User: The target is a thermonuclease family protein from Methylocystaceae: MSIVDGDTIRVDGERIRLRSEGGPIDAPELRKAKCPLELFRAEAARDRLKALMAPNDFSIDRHGADRYGRTVAVIYAEGRDVGAILVREGHAKPWPTLRRADRPTWCSYDY

The starting minibinder is: MSLLEILKIIATIFGILQQIIENKIDRIEAEAGGNYSKKDKRRIKFLKRMQKKINKVGLKVLKEIRKLE

This is the structural model for those sequences.
């Protein structure tokens, strides 16, 4: 199992895009960060997801695949909705429409 | 340590600086409670200018990282 970034993991060759029970979420991008602040936030989100998954006591509730072939899933680590934790802690944001125009931003407003 | 690793550390430092600046602006705005003094407006303007300068250099670093990845 490997953590790709704050909303993407790989488990036994399966690429998983994280969501929450409350709906789709977005986390900042590691590889395609648009600013240094996004890179910093992406590293923090990845590290937090890594910590949540570290006990290796999780279940995967699969909700189908996205257009990129990733499994969209809710993950419960020690019985807790990991996506919801990331949103509550500010490491991810709700993205209920999945529309590009509505995708959360992770850089400062003025740059 | 590789060039790529060094550049990633530099980019992270710029990201931390940007977060510090955002926190400082947020603190000034919270303390003002919507009633911004002339001093507060000047401080925020200066901090935003610093943020733009840091971002400009940081984007160049990110561009170099992408060339190496």
């Amino acid at each position: 199992m490997s953590i790709v970034d704050g909303d993407t993991i790989r488990v036994d060759g399966e690429r998983i895009r994280l969501r929450s029970e409350g709906g789709p979420i977005d986390a900042p991008e590691l590889r395609k960060a648009k600013c240094p602040l996004e890179l910093f936030r992406a590293e923090a989100a990845r590290d937090r997801l890594k910590a949540l998954m570290a006990p290796n006591d999780f279940s995967i509730d699969r909700h189908g695949a996205d257009r990129y072939g990733r499994t969209v899933a809710v993950i419960y680590a020690e019985g807790r909705d990991v996506g919801a934790i990331l949103v509550r802690e500010g490491h991810a944001k709700p993205w209920p429409t999945l529309r590009r125009a509505d995708r959360p931003t992770w850089c400062s407003y003025d740059y | 340590m590789s060039l790529l690793e060094i550049l990633k550390i530099i980019a992270t430092i710029f990201g931390i600086l940007q977060q510090i600046i955002e926190n400082k602006i947020d603190r000034i705005e919270a303390e003002a409670g919507g009633n911004y003094s002339k001093k507060d407006k000047r401080r925020i303007k200066f901090l935003k200018r610093m943020q733009k300068k840091i971002n400009k250099v940081g984007l160049k670093v990110l561009k170099e990282i992408r060339k190496l990845e």

Reply: Every structure and effect on binding here is a prediction, presumably a reasonable guess, and none is a measurement.

User: What does G15Y+I16M do to the binder?

Reply: Predicted affinity falls sharply. In the binder's first helix, Gly15 grazes target Pro36, Leu37 and Phe40, while Ile16 rests against that phenylalanine. The variant has no reliable pose, perhaps because tyrosine cannot fit where glycine sits.

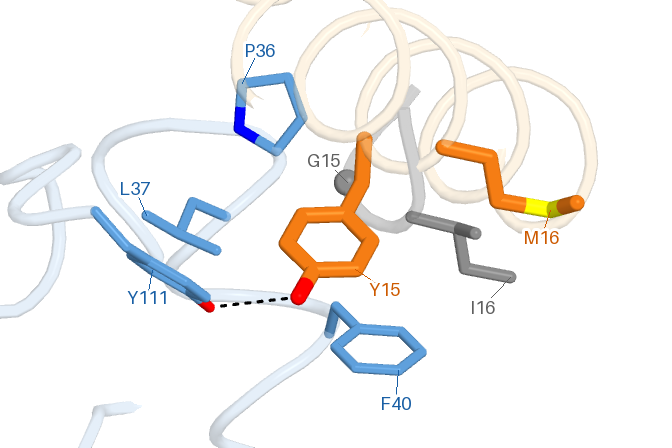
G15Y+I16M near target Pro36, Leu37 and Phe40, with old side chains gray, new ones orange and target residues blue. The close-ups each come from a single predicted structure, whose polar contacts are dashed; only those that persist from model to model count as bonds in the text.

User: How about I16V+E22W?

Reply: It underperforms the start in silico. Binder Glu22 ordinarily forms a salt bridge with target Arg41 and a hydrogen bond with target Ser108. Losing that charge may hurt, as may shortening Ile16, but the new pose is uncertain.

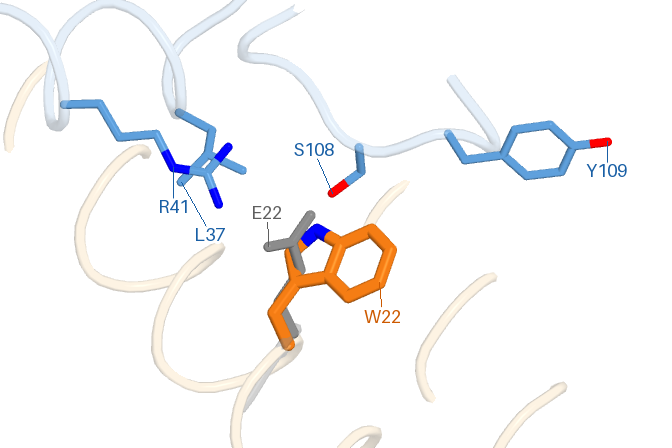
E22W laid onto the earlier pose, beside target Arg41 and Ser108.

User: And I25V+D26A?

Reply: Predicted affinity rises greatly, making this the template, the design that further mutations build on. Neither first-helix position holds a steady target contact before or after, so the contacts do not explain the gain.

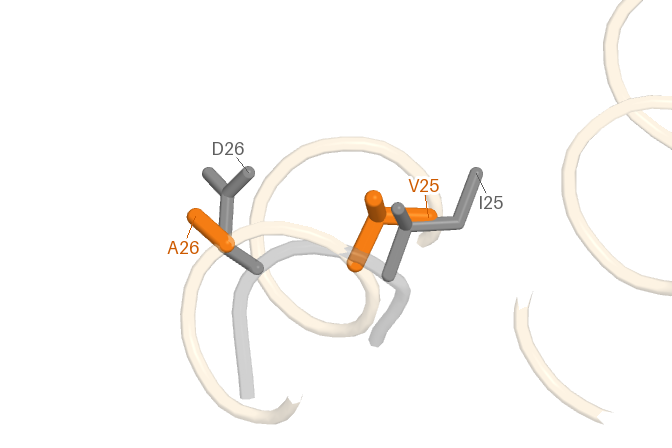
I25V+D26A, with no target residue near enough to draw.

User: What happens with F14L+G15V?

Reply: It comes out far behind the template in the prediction. Binder Phe14 lies against target Pro36, and the variant cannot be placed confidently. Branched valine may crowd the close approach at Gly15, though losing the aromatic ring could also matter.

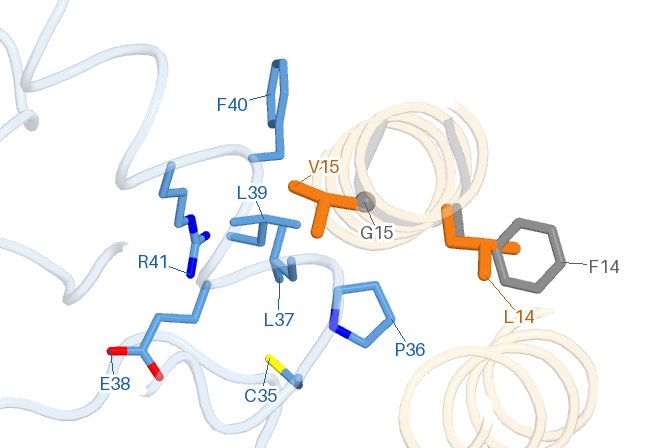
F14L+G15V laid onto the earlier pose, near target Pro36, Leu37 and Phe40.

User: What about E22Q+N55G+L59A?

Reply: This trial underperforms badly in silico. Binder Gln22 hydrogen-bonds to target Arg41 and touches target Tyr111, but lacks glutamate's salt bridge and its bond to target Ser108. In the binder's second helix, Gly55 gives up asparagine's packing against that tyrosine, while position 59 stays marginal. Binder Thr12 also loses its hydrogen bond to target Glu43. These losses probably add up.

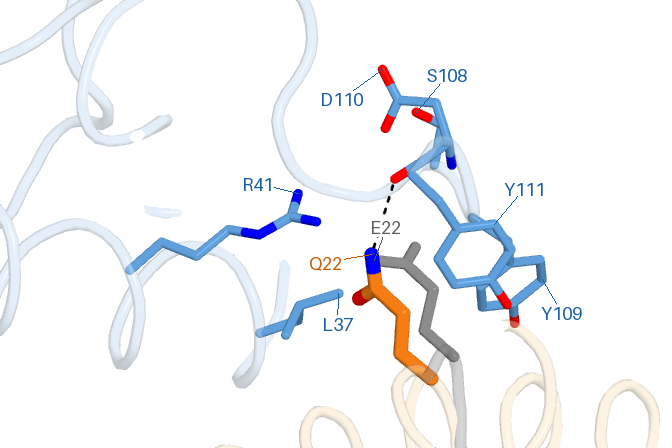
E22Q beside target Arg41, Ser108 and Tyr111.

User: How does I16Y+Q19M+N55F fare?

Reply: Predicted affinity falls steeply. The template's Gln19 lies against target Leu37 and Phe40 and hydrogen-bonds to target Arg41. Methionine lacks its amide, and rings at binder positions 16 and 55 may be too bulky, but without a dependable pose the cause stays open.

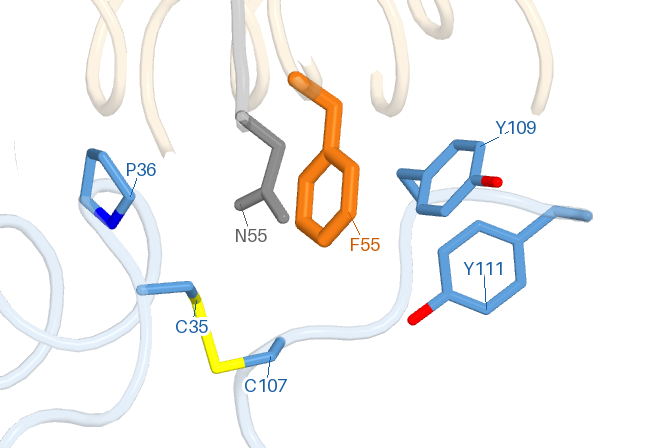
N55F near target Pro36, Tyr109 and Tyr111.

User: And A11G+G58D?

Reply: The pair comes out far behind in the prediction. Binder Ala11 and Gly58, on different helices, both skim target Pro36. The variant adopts another pose, with Asp58 against that proline and Gly11 near target Cys107 and Tyr109. A charge beside the nonpolar ring may displace the binder, and glycine may loosen its first helix.

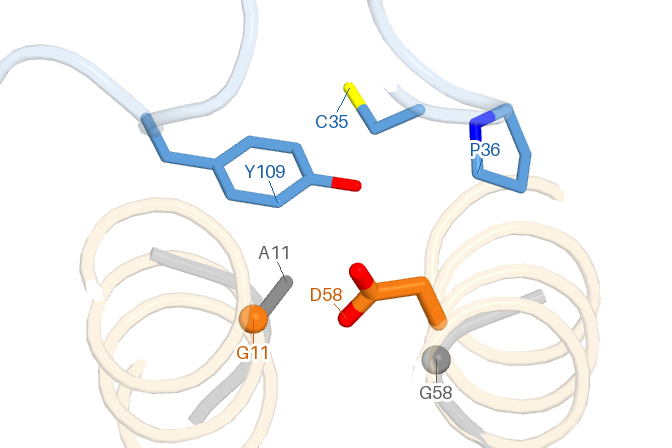
A11G+G58D near target Cys35, Pro36 and Tyr109, with the old binder laid onto the new pose.

User: What does K48Y+K52E do?

Reply: It underperforms heavily in silico. On the binder's second helix, Lys48 forms a salt bridge with target Asp110, and Lys52 leans on target Tyr111. No reliable pose emerges. Removing two positive charges and adding a negative one plausibly suits this acidic end of the target poorly.

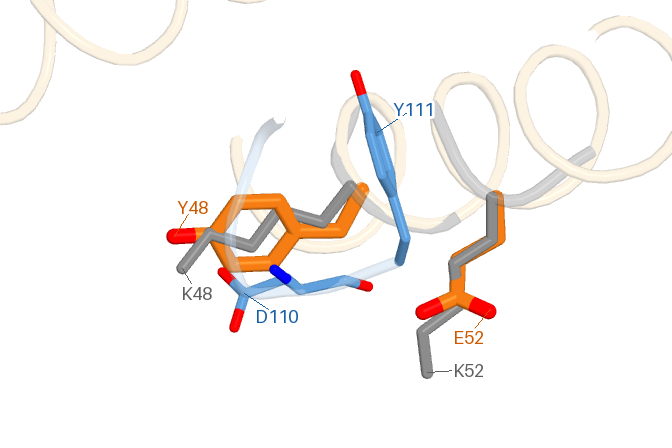
K48Y+K52E laid onto the earlier pose, beside target Asp110 and Tyr111.

User: How about Q18Y+E22D?

Reply: Predicted affinity falls a long way. Binder Gln18 nestles against target Pro36 and Leu37, hydrogen-bonding to the latter's backbone and to target Tyr111. The variant's placement is uncertain, but tyrosine probably cannot reproduce that fit, and the shorter Asp22 may struggle to reach target Arg41.

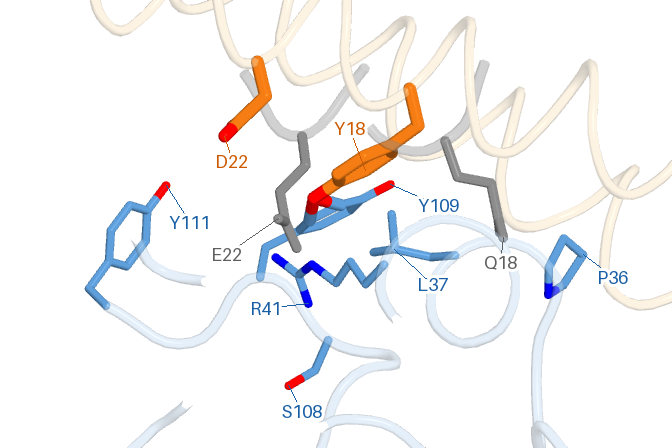
Q18Y+E22D near target Pro36, Leu37, Arg41 and Tyr111.

User: And T12R+V61I?

Reply: Predicted affinity is essentially unchanged, so the template stays. Binder Arg12 replaces threonine's hydrogen bond to target Glu43 with a salt bridge, which may add little if exposed to water. Binder position 61 has no lasting target contact either way.

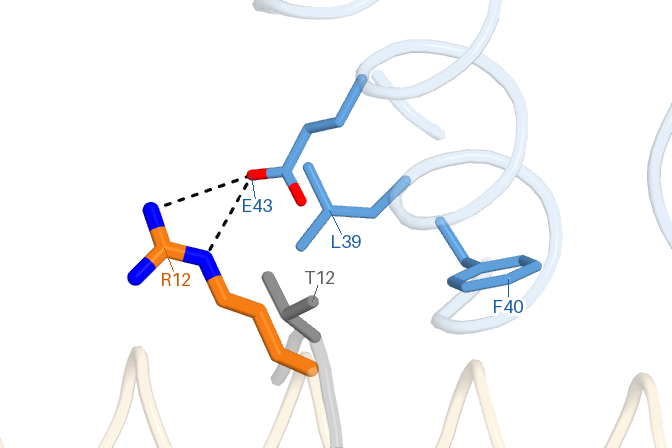
T12R beside target Leu39, Phe40 and Glu43.

User: What happens with F14N+N55S?

Reply: It comes out behind in the prediction. Binder Asn14 still touches target Pro36, Ser55 hydrogen-bonds to target Tyr111, and Leu59 gains contact with target Cys35. However, binder Gln18 loses its proline contact and its bond to the target backbone, and Thr12 loses its hydrogen bond. The smaller side chains may seat the first helix less well.

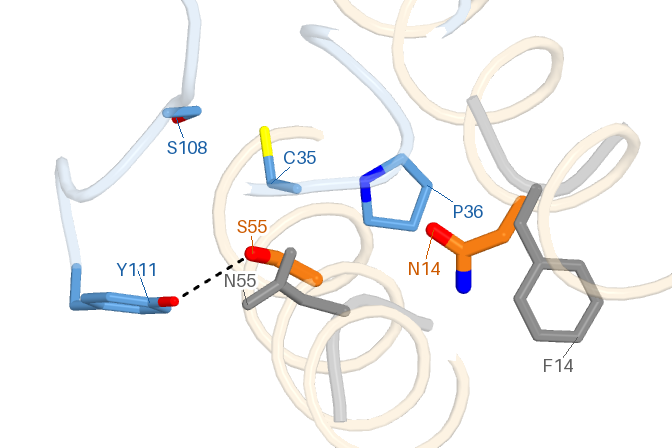
F14N+N55S near target Pro36 and Tyr111.

User: What about A11M+T12M?

Reply: This pair underperforms in silico. Binder Met11 packs against target Pro36 and Leu39, which alanine only brushes, but Met12 gives up the bond to target Glu43. Binder Leu62 also loses its hold on target Cys35 and Pro36, possibly because Met11 competes for that space.

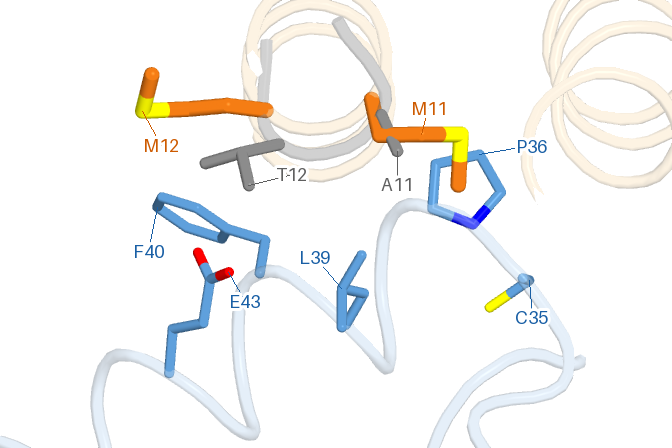
A11M+T12M near target Pro36, Leu39 and Glu43.

User: And A11M+L62A?

Reply: Predicted affinity falls sharply. Alanine is probably too short to replace binder Leu62 against target Cys35 and Pro36, although there is no trustworthy pose to check. Both Met11 trials are consistent with that leucine contact mattering, but neither isolates it.

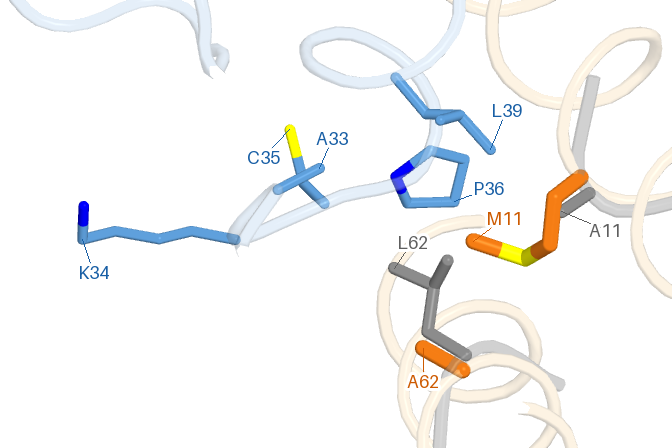
A11M+L62A laid onto the earlier pose, near target Cys35, Pro36 and Leu39.

User: How does T12R+R66A fare?

Reply: It comes out about level in the prediction and is not carried forward. Binder Arg12 again pairs with target Glu43, while Ala66, late in the second helix, loses arginine's hydrogen bond to the backbone of target Ala33. The effects may be small or may cancel.

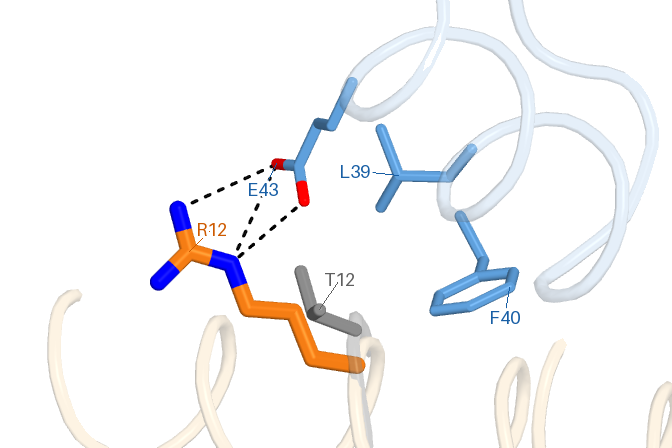
T12R near target Leu39, Phe40 and Glu43.

User: And T12R+G15L?

Reply: It underperforms severely in silico, with no convincing pose. Since Arg12 is tolerated in two other trials, Leu15 is the likely cause. Like tyrosine and valine, leucine probably needs room that target Pro36, Leu37 and Phe40 do not leave.

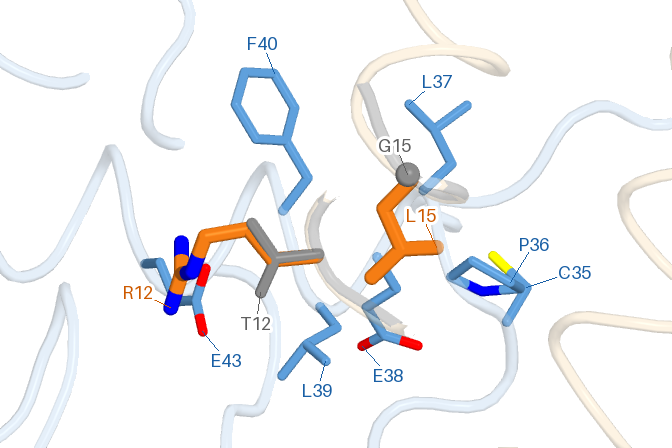
T12R+G15L laid onto the earlier pose, near target Pro36, Leu37, Phe40 and Glu43.

User: What does F14W+Q51Y do?

Reply: It comes out ahead in the prediction and becomes the template. Binder Trp14 keeps an aromatic face against target Pro36. In the second helix, Gln51 hydrogen-bonds to target Ser108 and touches target Tyr111, whereas Tyr51 lies against target Leu37, Ser108 and Tyr109 and bonds to the serine's backbone. Binder Val25 and Lys48 also gain contact with target Tyr109. Broader packing may explain the gain, though neither mutation can be credited alone.

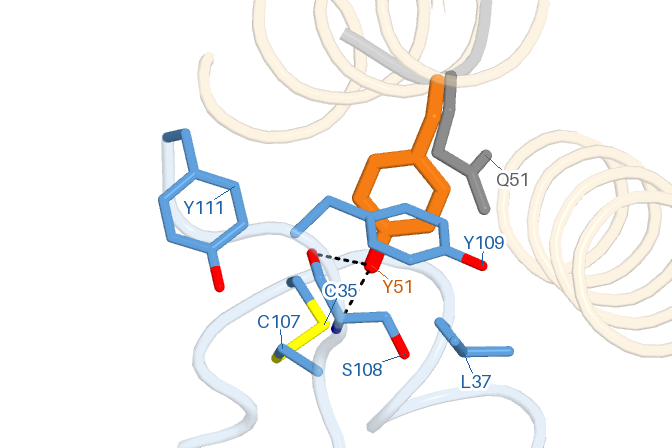
Q51Y near target Leu37, Ser108, Tyr109 and Tyr111.

User: What about Q19L+Y51D+L59I?

Reply: It outperforms the template in silico and replaces it. Binder Leu19 loses glutamine's bond to target Arg41 but offers a nonpolar match for target Leu37 and Phe40. Binder Asp51 leaves target Leu37 and Ser108, stays against target Tyr109, and both touches and hydrogen-bonds to target Tyr111. Binder position 59 remains peripheral, while Thr12 and Val25 lose their target contacts. The new pairings may outweigh those losses, but their shares are unresolved.

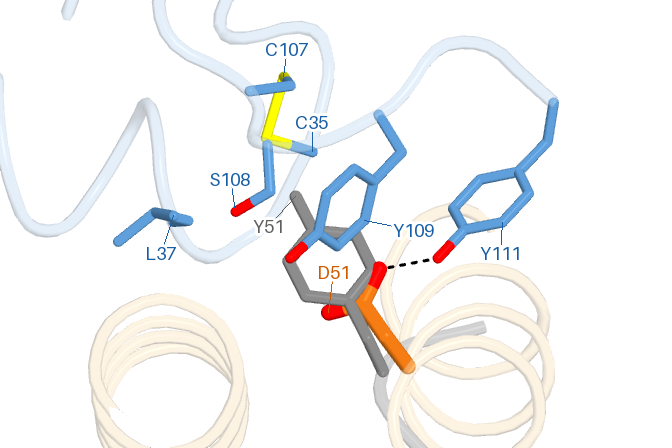
Y51D near target Leu37, Ser108, Tyr109 and Tyr111.

User: Which design is best overall?

Reply: The one carrying F14W+Q19L+I25V+D26A+Q51D+L59I, which has a confidently modelled interface and comes out far ahead of the start in the prediction: MSLLEILKIIATIWGILQLIIENKVARIEAEAGGNYSKKDKRRIKFLKRMDKKINKVGIKVLKEIRKLE

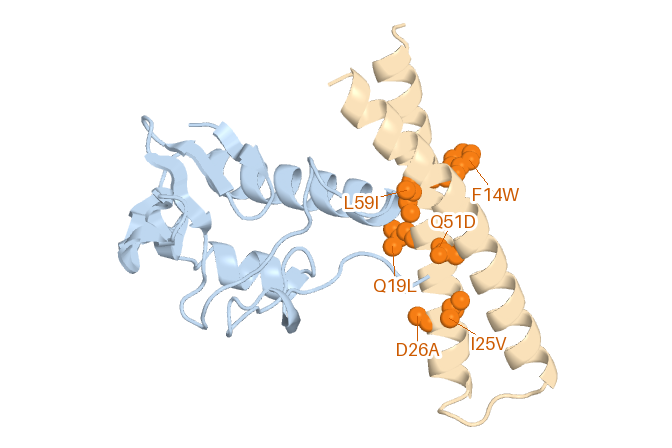
The final complex, with the target pale blue, the binder pale orange and side chains that differ from the start as orange spheres.

User: What does this target want from a binder?

Reply: The predictions favor nonpolar cover for target Cys35, Pro36, Leu37 and Phe40, supplied by an aromatic residue at binder position 14 and aliphatic ones at 16, 19 and 62, with Gly15 allowing a close approach. They also favor binder Gln18 bonding to the backbone of target Leu37, and binder Glu22 pairing with target Arg41. The target's terminal tyrosines are met by binder Lys48, Asp51, Lys52 and Asn55, with tyrosine also accepted at 51. Binder Val25 and Ala26 are favored together for reasons the contacts leave unclear.

Judging from combined mutations, the predictions argue against enlarging binder Gly15, placing a charge at 58, shrinking Leu62, or replacing Ala11, Gln18, Glu22, Asn55 or the lysine pair. An added salt bridge at binder position 12 brings no evident gain in predicted affinity.